# Minibinder substitutions against a helix-turn-helix transcriptional regulator

The binder covered a mostly helical surface on its target, a helix-turn-helix transcriptional regulator from the Terrabacteria group. This surface began near the target's N-terminus and carried patches of aromatic and aliphatic side chains bordered by charged ones.

Target sequence: MDDFEKHLNRKLKNPSFAKKWEESEAEHTLVKALIQARIQAEMTQQELSEKSGIDQAVLSRIESGKANPSIRTLQKVANGLGKKLLIDFC

Starting binder, 90 residues in three helices: SVEEARRRLRYLAALVRAYERGEVGPEEFRRRLKEGLRAYIAALDRVLAELSEAAERSPDPEAVFRIFDEWARIRRVAALLLEEIEEEEQ

In silico complex, binder last:
């Protein structure tokens, strides 16, 4: 484990930083679910763009974690995938 | 671009080591850490894009996404650390 990894591990043990980690979980899960759903549908980003009406550049930023899409954007993506968007508070 | 990400990580490790030895002052450390984290995150984004594209071609996309998830977690930690540093400057 290098010195930077040791530094990061110490930060993750900090309760304040661990809380930020937990709060980012929804965004992380969303990106993973979107990419998995698109690949399972056998679509490229361009094909999903065409079916959803969302620009390919926007899809690319969402999938790279650089954008925070609105619920309305996510609904259009789901429609393009032929799927329902379900949200749950656990 | 795993090789690039590893290069950026080595830079960050060396910087942390230099700071812990007192060879770099706090102001210089913070500035170089921000710069290095931004470069590292950019390299990680390229790795994630490559893995997403590999998943599109893979006969076993779930195996590729397990690797993707590992790299995405690293990016997530790096991004949170960068955000924390930027917040301290306000």
């Amino acid at each position: 484990m290098d010195d930077f990894e040791k530094h990061l591990n110490r930060k993750l043990k900090n309760p304040s930083f661990a809380k930020k980690w937990e709060e980012s979980e929804a965004e992380h899960t969303l990106v993973k679910a979107l990419i998995q759903a698109r690949i399972q549908a056998e679509m490229t980003q361009q094909e999903l763009s065409e079916k959803s009406g969302i620009d390919q550049a926007v899809l690319s930023r969402i999938e790279s974690g650089k954008a925070n899409p609105s619920i309305r954007t996510l609904q259009k993506v789901a429609n393009g995938l032929g799927k329902k968007l379900l949200i749950d508070f656990c | 671009s795993v090789e690039e990400a590893r290069r950026r990580l080595r830079y960050l490790a060396a910087l942390v080591r230099a700071y812990e030895r007192g060879e770099v002052g706090p102001e210089e450390f913070r500035r170089r850490l921000k710069e290095g984290l931004r470069a590292y995150i950019a390299a990680l984004d390229r790795v994630l894009a490559e893995l997403s594209e590999a998943a599109e071609r893979s006969p076993d996309p779930e195996a590729v996404f397990r690797i993707f998830d590992e790299w995405a977690r690293i990016r997530r930690v790096a991004a949170l650390l960068l955000e924390e540093i930027e917040e301290e400057e306000q």

All structures and outcomes described here were computed from models of the interface, and none was measured. Each candidate was made from the baseline, meaning the best design up to that point, and compared with it. Target residues are marked as such, and all others belong to the binder.

## Helix 3 and the surface around target W21

R76F replaced an arginine that lay against target W21, E25 and H28, formed a salt bridge with target E25, and hydrogen-bonded to target S24 and the backbone of target W21. Following this substitution, the binder was predicted to bind less tightly. No reliable bound arrangement emerged. A phenyl ring can stack against aromatic neighbours, but it presumably could not make up for the lost charge and hydrogen bonds.

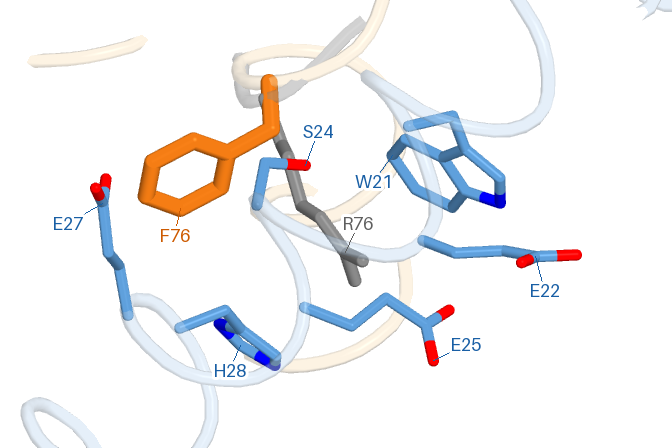
R76F is shown with the old side chain in gray, the new one in orange, and target residues including W21, S24, E25 and H28 in blue. Throughout, dashed lines are the polar contacts of just the one model drawn; some don't hold up in repeat predictions, and the text doesn't count them.

E84R reversed the charge of a glutamate that paired with target K11. When it was applied, predicted binding went down. The binder's placement became uncertain, and repulsion from target K11 and nearby target K20 was a plausible cause.

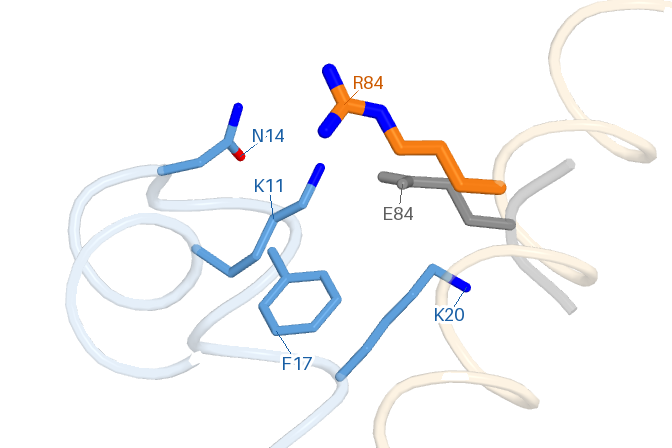
E84R is shown with target K11, N14, F17 and K20.

E84V exchanged the same partner of target K11 for a small hydrophobic residue. Against the baseline, the computed outcome was a wash. Valine rested on target F17 and K20, while E83 picked up a salt bridge to target K20, V16 reached target H7 and L81 reached target L8. These contacts may have offset the missing ion pair.

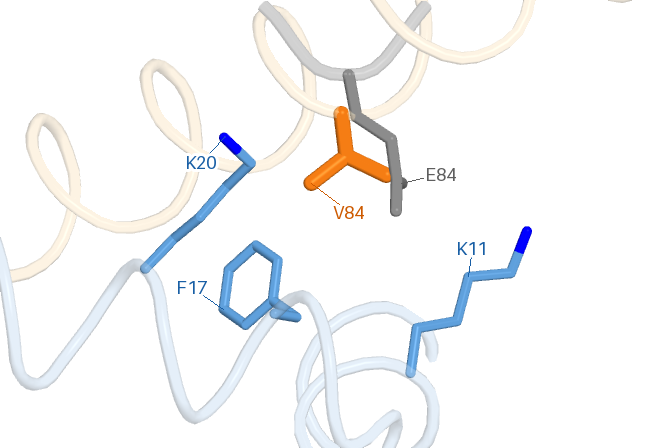
E84V appears beside target K11, F17 and K20.

R76T put a short polar residue in place of the arginine spanning target W21, S24, E25 and H28. In the prediction, this left the binder holding less tightly. The complex could not be modelled with confidence. Threonine can form hydrogen bonds, but it has no charge and probably lacked the reach.

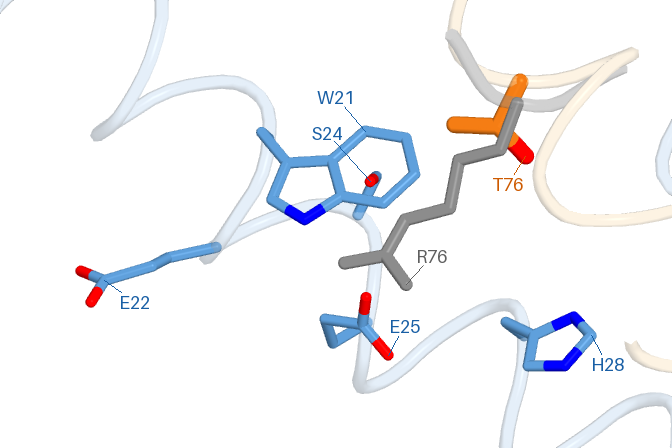
R76T is shown among target W21, S24, E25 and H28.

L80Y enlarged a leucine nestled among target F17, K20 and W21. Following the change, the binder was expected to bind far less tightly. There was no dependable model of the new contacts, although a rigid ring with a polar tip may have fitted poorly where leucine had sat.

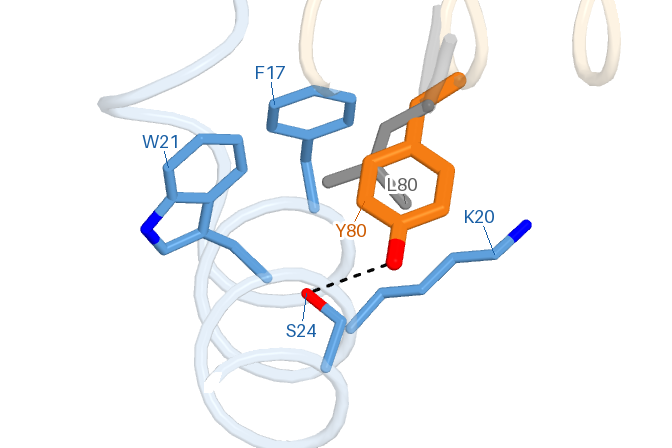
L80Y is drawn with target F17, K20, W21 and S24.

E84I replaced the glutamate facing target K11 with isoleucine. With this applied, modelled binding stayed about flat. Like valine, isoleucine leaned on target F17 and K20, and E83 paired with target K20, while R76 lost its packing against target E25. Position 84 seemed able to trade a salt bridge for nonpolar contact at little net cost.

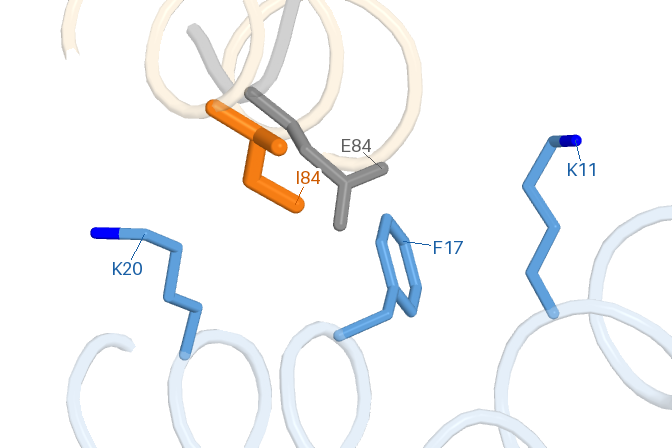
E84I is shown next to target K11, F17 and K20.

A72H/R76F changed an alanine that only grazed target H28, along with the arginine bridging to target E25. Relative to the baseline, the predicted outcome was a loss. The binder had no well-defined placement, as with R76F alone, so the histidine apparently did not compensate for the missing arginine.

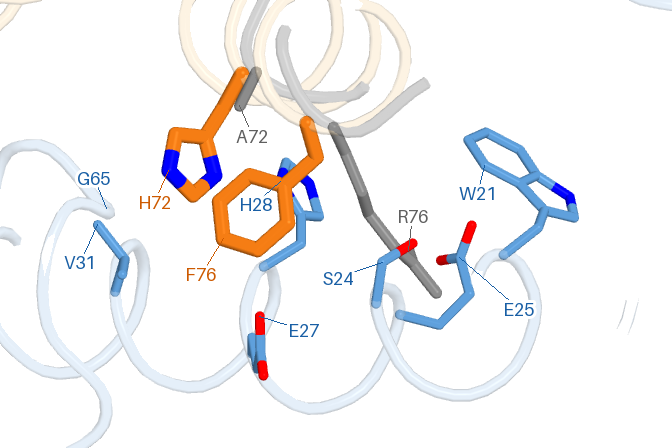
A72H/R76F is shown with target residues including W21, E25, H28 and V31.

A13Y/R76F removed the same arginine from beside target W21 and enlarged a helix 1 alanine that touched target D2. The pair left the binder with far weaker predicted binding. No trustworthy complex was obtained. Since the drop exceeded that of R76F alone, tyrosine probably added a penalty in this background, perhaps by crowding the target's N-terminus.

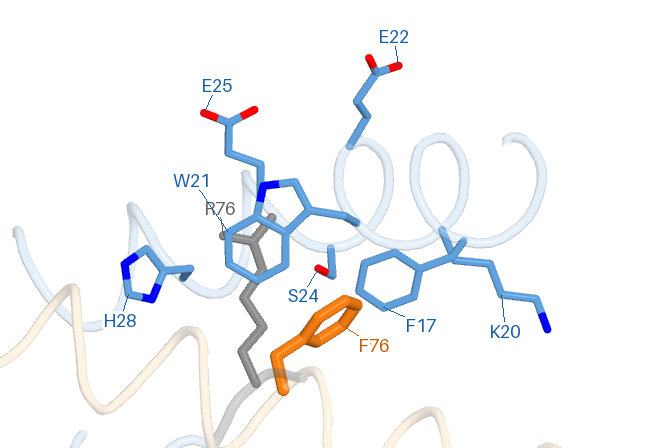
The R76F substitution of this pair is drawn with target residues including W21, S24, E25 and H28.

## The patch around target F4 and L8

L9F put an aromatic ring on helix 1, where leucine had contacted target F4. After this substitution, the binder was predicted to bind about as tightly as the baseline. Phenylalanine made no consistent contact with the target, and V77 lost touch with target L8. This suggested that the leucine's contact had contributed little.

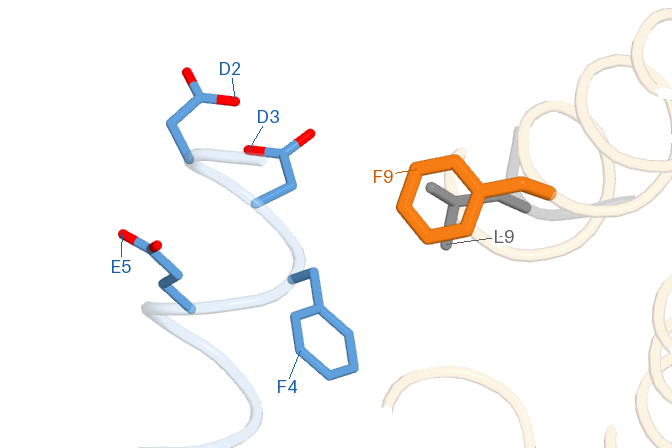
L9F is shown near target D2, D3, F4 and E5.

V77R introduced a long, charged side chain on helix 3, where valine had met target L8 and W21. Once it was applied, computed binding held roughly level. Arginine kept those contacts and hydrogen-bonded to target N9. Elsewhere, V16 reached target H7 and L81 reached target L8, but E84 lost its salt bridge with target K11, so gains and losses may have cancelled. The starting design remained the baseline.

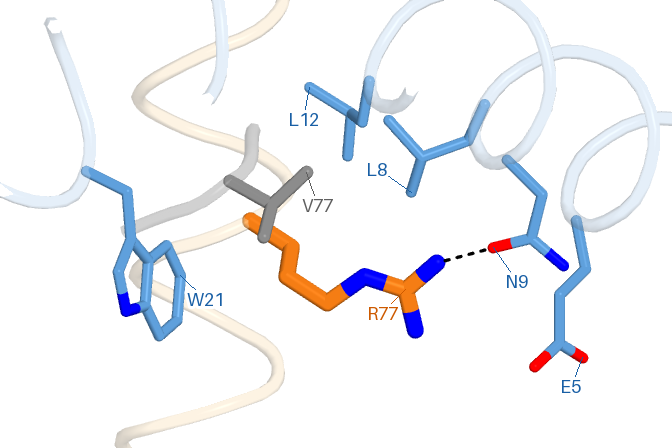
V77R appears with target E5, L8, N9, L12 and W21.

## The surface around target I35 and K66

S52R/F68Y changed a helix 2 serine that hydrogen-bonded to target R38 and a helix 3 phenylalanine that lay on target I35. The predicted outcome against the baseline was a large gain, and both substitutions were carried forward. R52 settled against target I35 and E63, while Y68 kept the contact with target I35. Arginine plausibly suited the site because its long stem could cover a hydrophobic residue while its charge approached an acidic one. Neither substitution was tried alone, so the credit belonged to the pair.

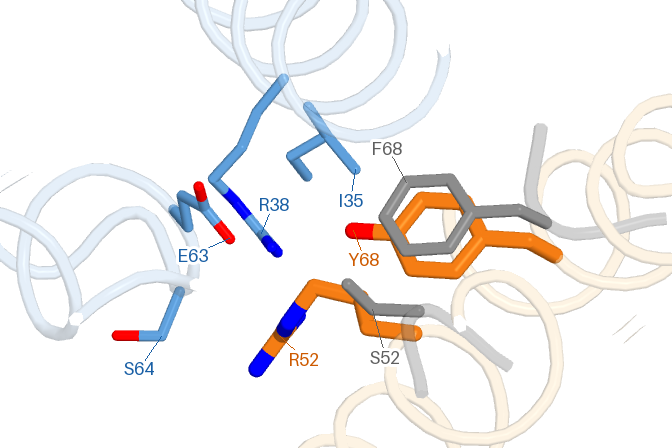
S52R/F68Y is shown with target I35, R38, E63 and S64.

D45Q/R76K neutralised a helix 2 aspartate paired with target K66 and exchanged the arginine beside target W21, E25 and H28 for lysine. By the prediction, this left the binder holding much less tightly. Q45 still touched target K66 and hydrogen-bonded to the backbone of target S64, but the salt bridge was gone. K76 preserved the arginine's polar links, yet no longer packed against target E25 or H28. On helix 1, V16 met target D3 and F4, and E20 approached the like-charged target D3. The lost ion pair, the lost packing or that repulsion could have mattered, and the substitutions' effects could not be separated.

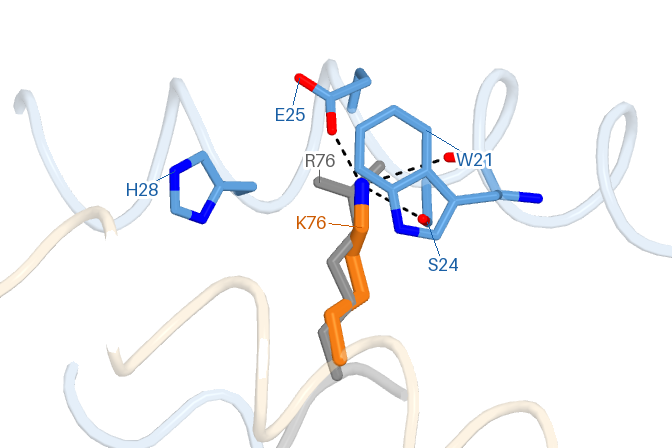
The R76K substitution of this pair is drawn with target W21, S24, E25 and H28.

## The hydrophobic stretch from target F4 to W21

L80S shortened the leucine seated against target F17, K20 and W21. Following it, the binder was expected to bind far more weakly. The models gave no reliable docking position. Serine probably left the aromatic patch uncovered, which together with L80Y suggested a need for a medium-sized nonpolar side chain.

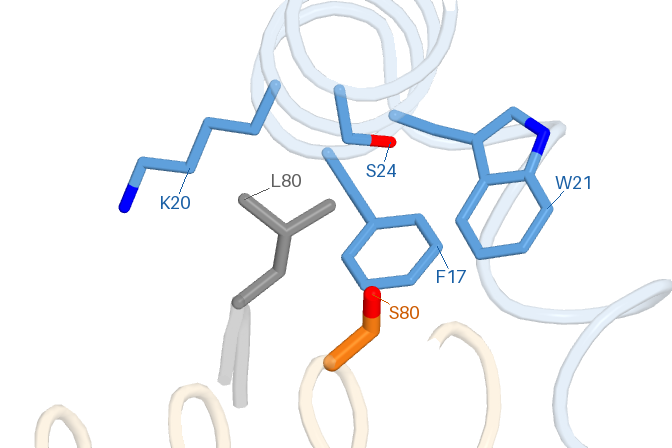
L80S is shown beside target F17, K20, W21 and S24.

V77L lengthened a valine that, in the current baseline, touched target F4 and W21. When it was applied, predicted binding went up, and the candidate became the baseline. Leucine contacted target L8, L12 and W21. In addition, L9 reached target D2 and E5 and V16 reached target F4, while L81 left target K11. Leucine seemingly filled this hydrophobic site better than valine, without the charge that arginine had brought.

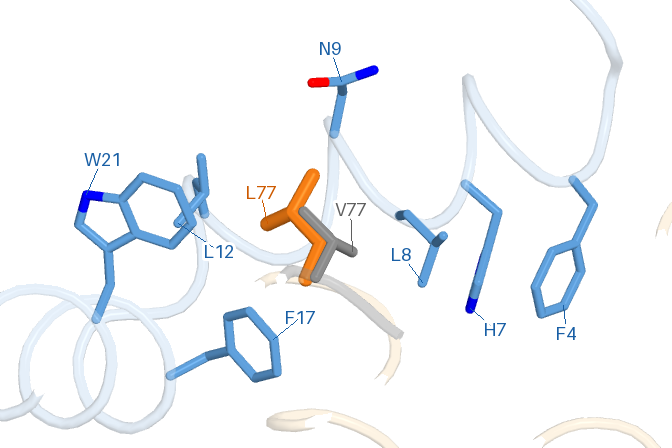
V77L is drawn with target residues including F4, L8, L12 and W21.

L9G removed a side chain that now lay against target D2, F4 and E5. Compared with the baseline, the computed outcome was a gain, and the substitution was kept. Glycine only brushed target D2 and F4, but A13 gained contact with target D3 and F4, and V16 with target H7. Removing bulk may have let helix 1 sit closer, an opportunity the large phenylalanine of L9F would not have offered.

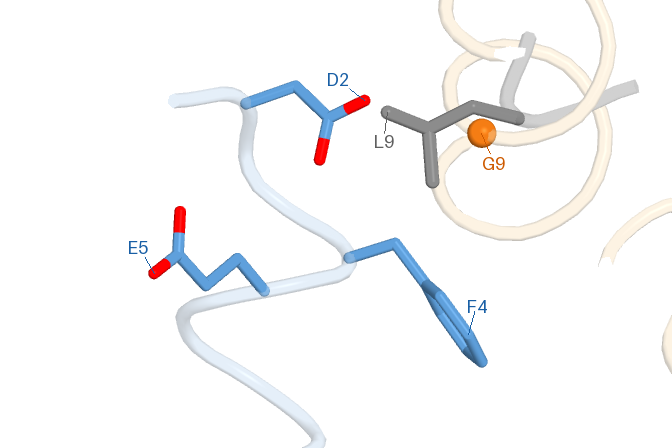
L9G is shown near target D2, F4 and E5.

L80M/E84A altered both the leucine on target F17, K20 and W21 and the glutamate paired with target K11. Together they left the binder with weaker expected binding. Methionine kept the leucine's partners, whereas alanine had no persistent target contact. R76 gained a hydrogen bond to target H28, and L77 touched target N9. Alanine gave up the salt bridge without the packing that valine or isoleucine had supplied, but methionine's flexibility could also have been costly, and neither was tested alone.

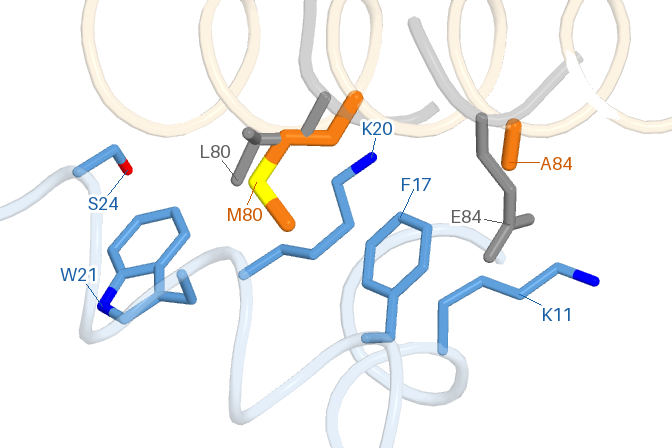
L80M/E84A appears with target K11, F17, K20, W21 and S24.

L37M replaced a helix 2 leucine in contact with target F4. Following this substitution, the binder was modelled as binding about as tightly as the baseline, and leucine was retained. Methionine met the same ring, so either nonpolar side chain apparently served.

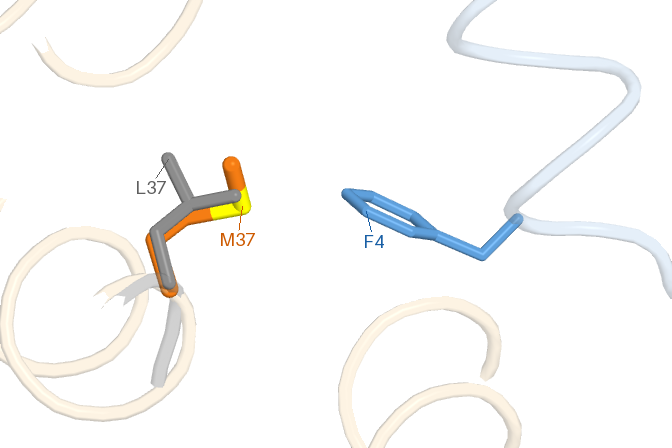
L37M is shown with target F4.

A78K placed lysine at a helix 3 alanine that had only marginal contact with target L8. With it applied, predicted binding fell steeply. Lysine found no stable partner on the target, and the binder shifted. A5 and L44 moved onto target F4 and R6 onto target D3, while L12 lost target F4 and A13 lost target D3 and F4. The long, charged side chain probably acted indirectly, by disturbing how the helices sat on the target.

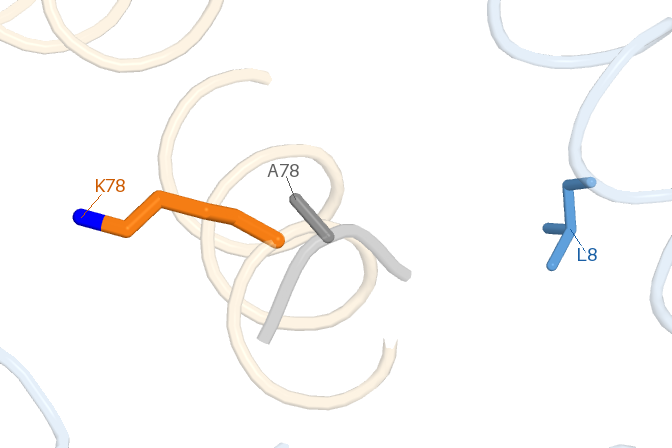
A78K is drawn with target L8.

## The interface as a whole

The best design carried L9G/S52R/F68Y/V77L. It was predicted to bind far better than the starting design, and its interface was modelled with confidence.

Final sequence: SVEEARRRGRYLAALVRAYERGEVGPEEFRRRLKEGLRAYIAALDRVLAELREAAERSPDPEAVFRIYDEWARIRRLAALLLEEIEEEEQ

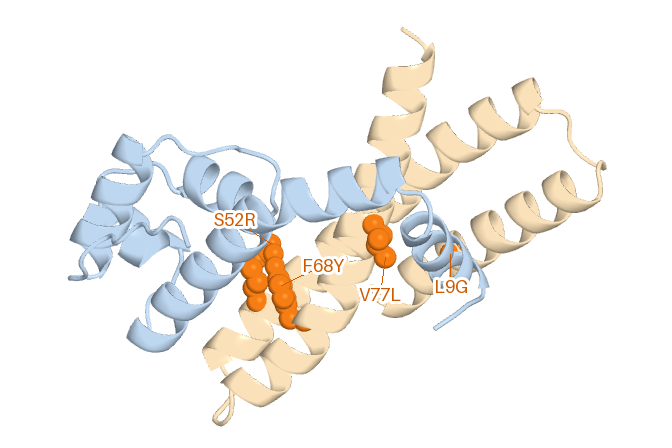
The whole final complex is shown with the target in pale blue, the binder in pale orange and the side chains that differ from the start as orange spheres.

The predictions favored a hydrophobic centre on helix 3, with leucines at 77 and 80 covering target L8, L12, F17 and W21. Beside them they favored arginine at 76, which combined packing, hydrogen bonds and a salt bridge to target E25. Target F4 was surrounded by L12, A13, V16, L33, L37 and Y40. Around it, the models preferred small residues at 9 and 13 and accepted leucine or methionine at 37.

Near target I35 and E63, the favored combination was R52 with Y68, while F65 covered target I35, Q36 and I39. Complementary charges bordered the interface, including D45 with target K66, E56 with target R38 and E84 with target K11, although 84 also accepted valine or isoleucine. The predictions argued against replacing R76, placing tyrosine or serine at 80, putting a positive charge at 84, or introducing lysine at 78.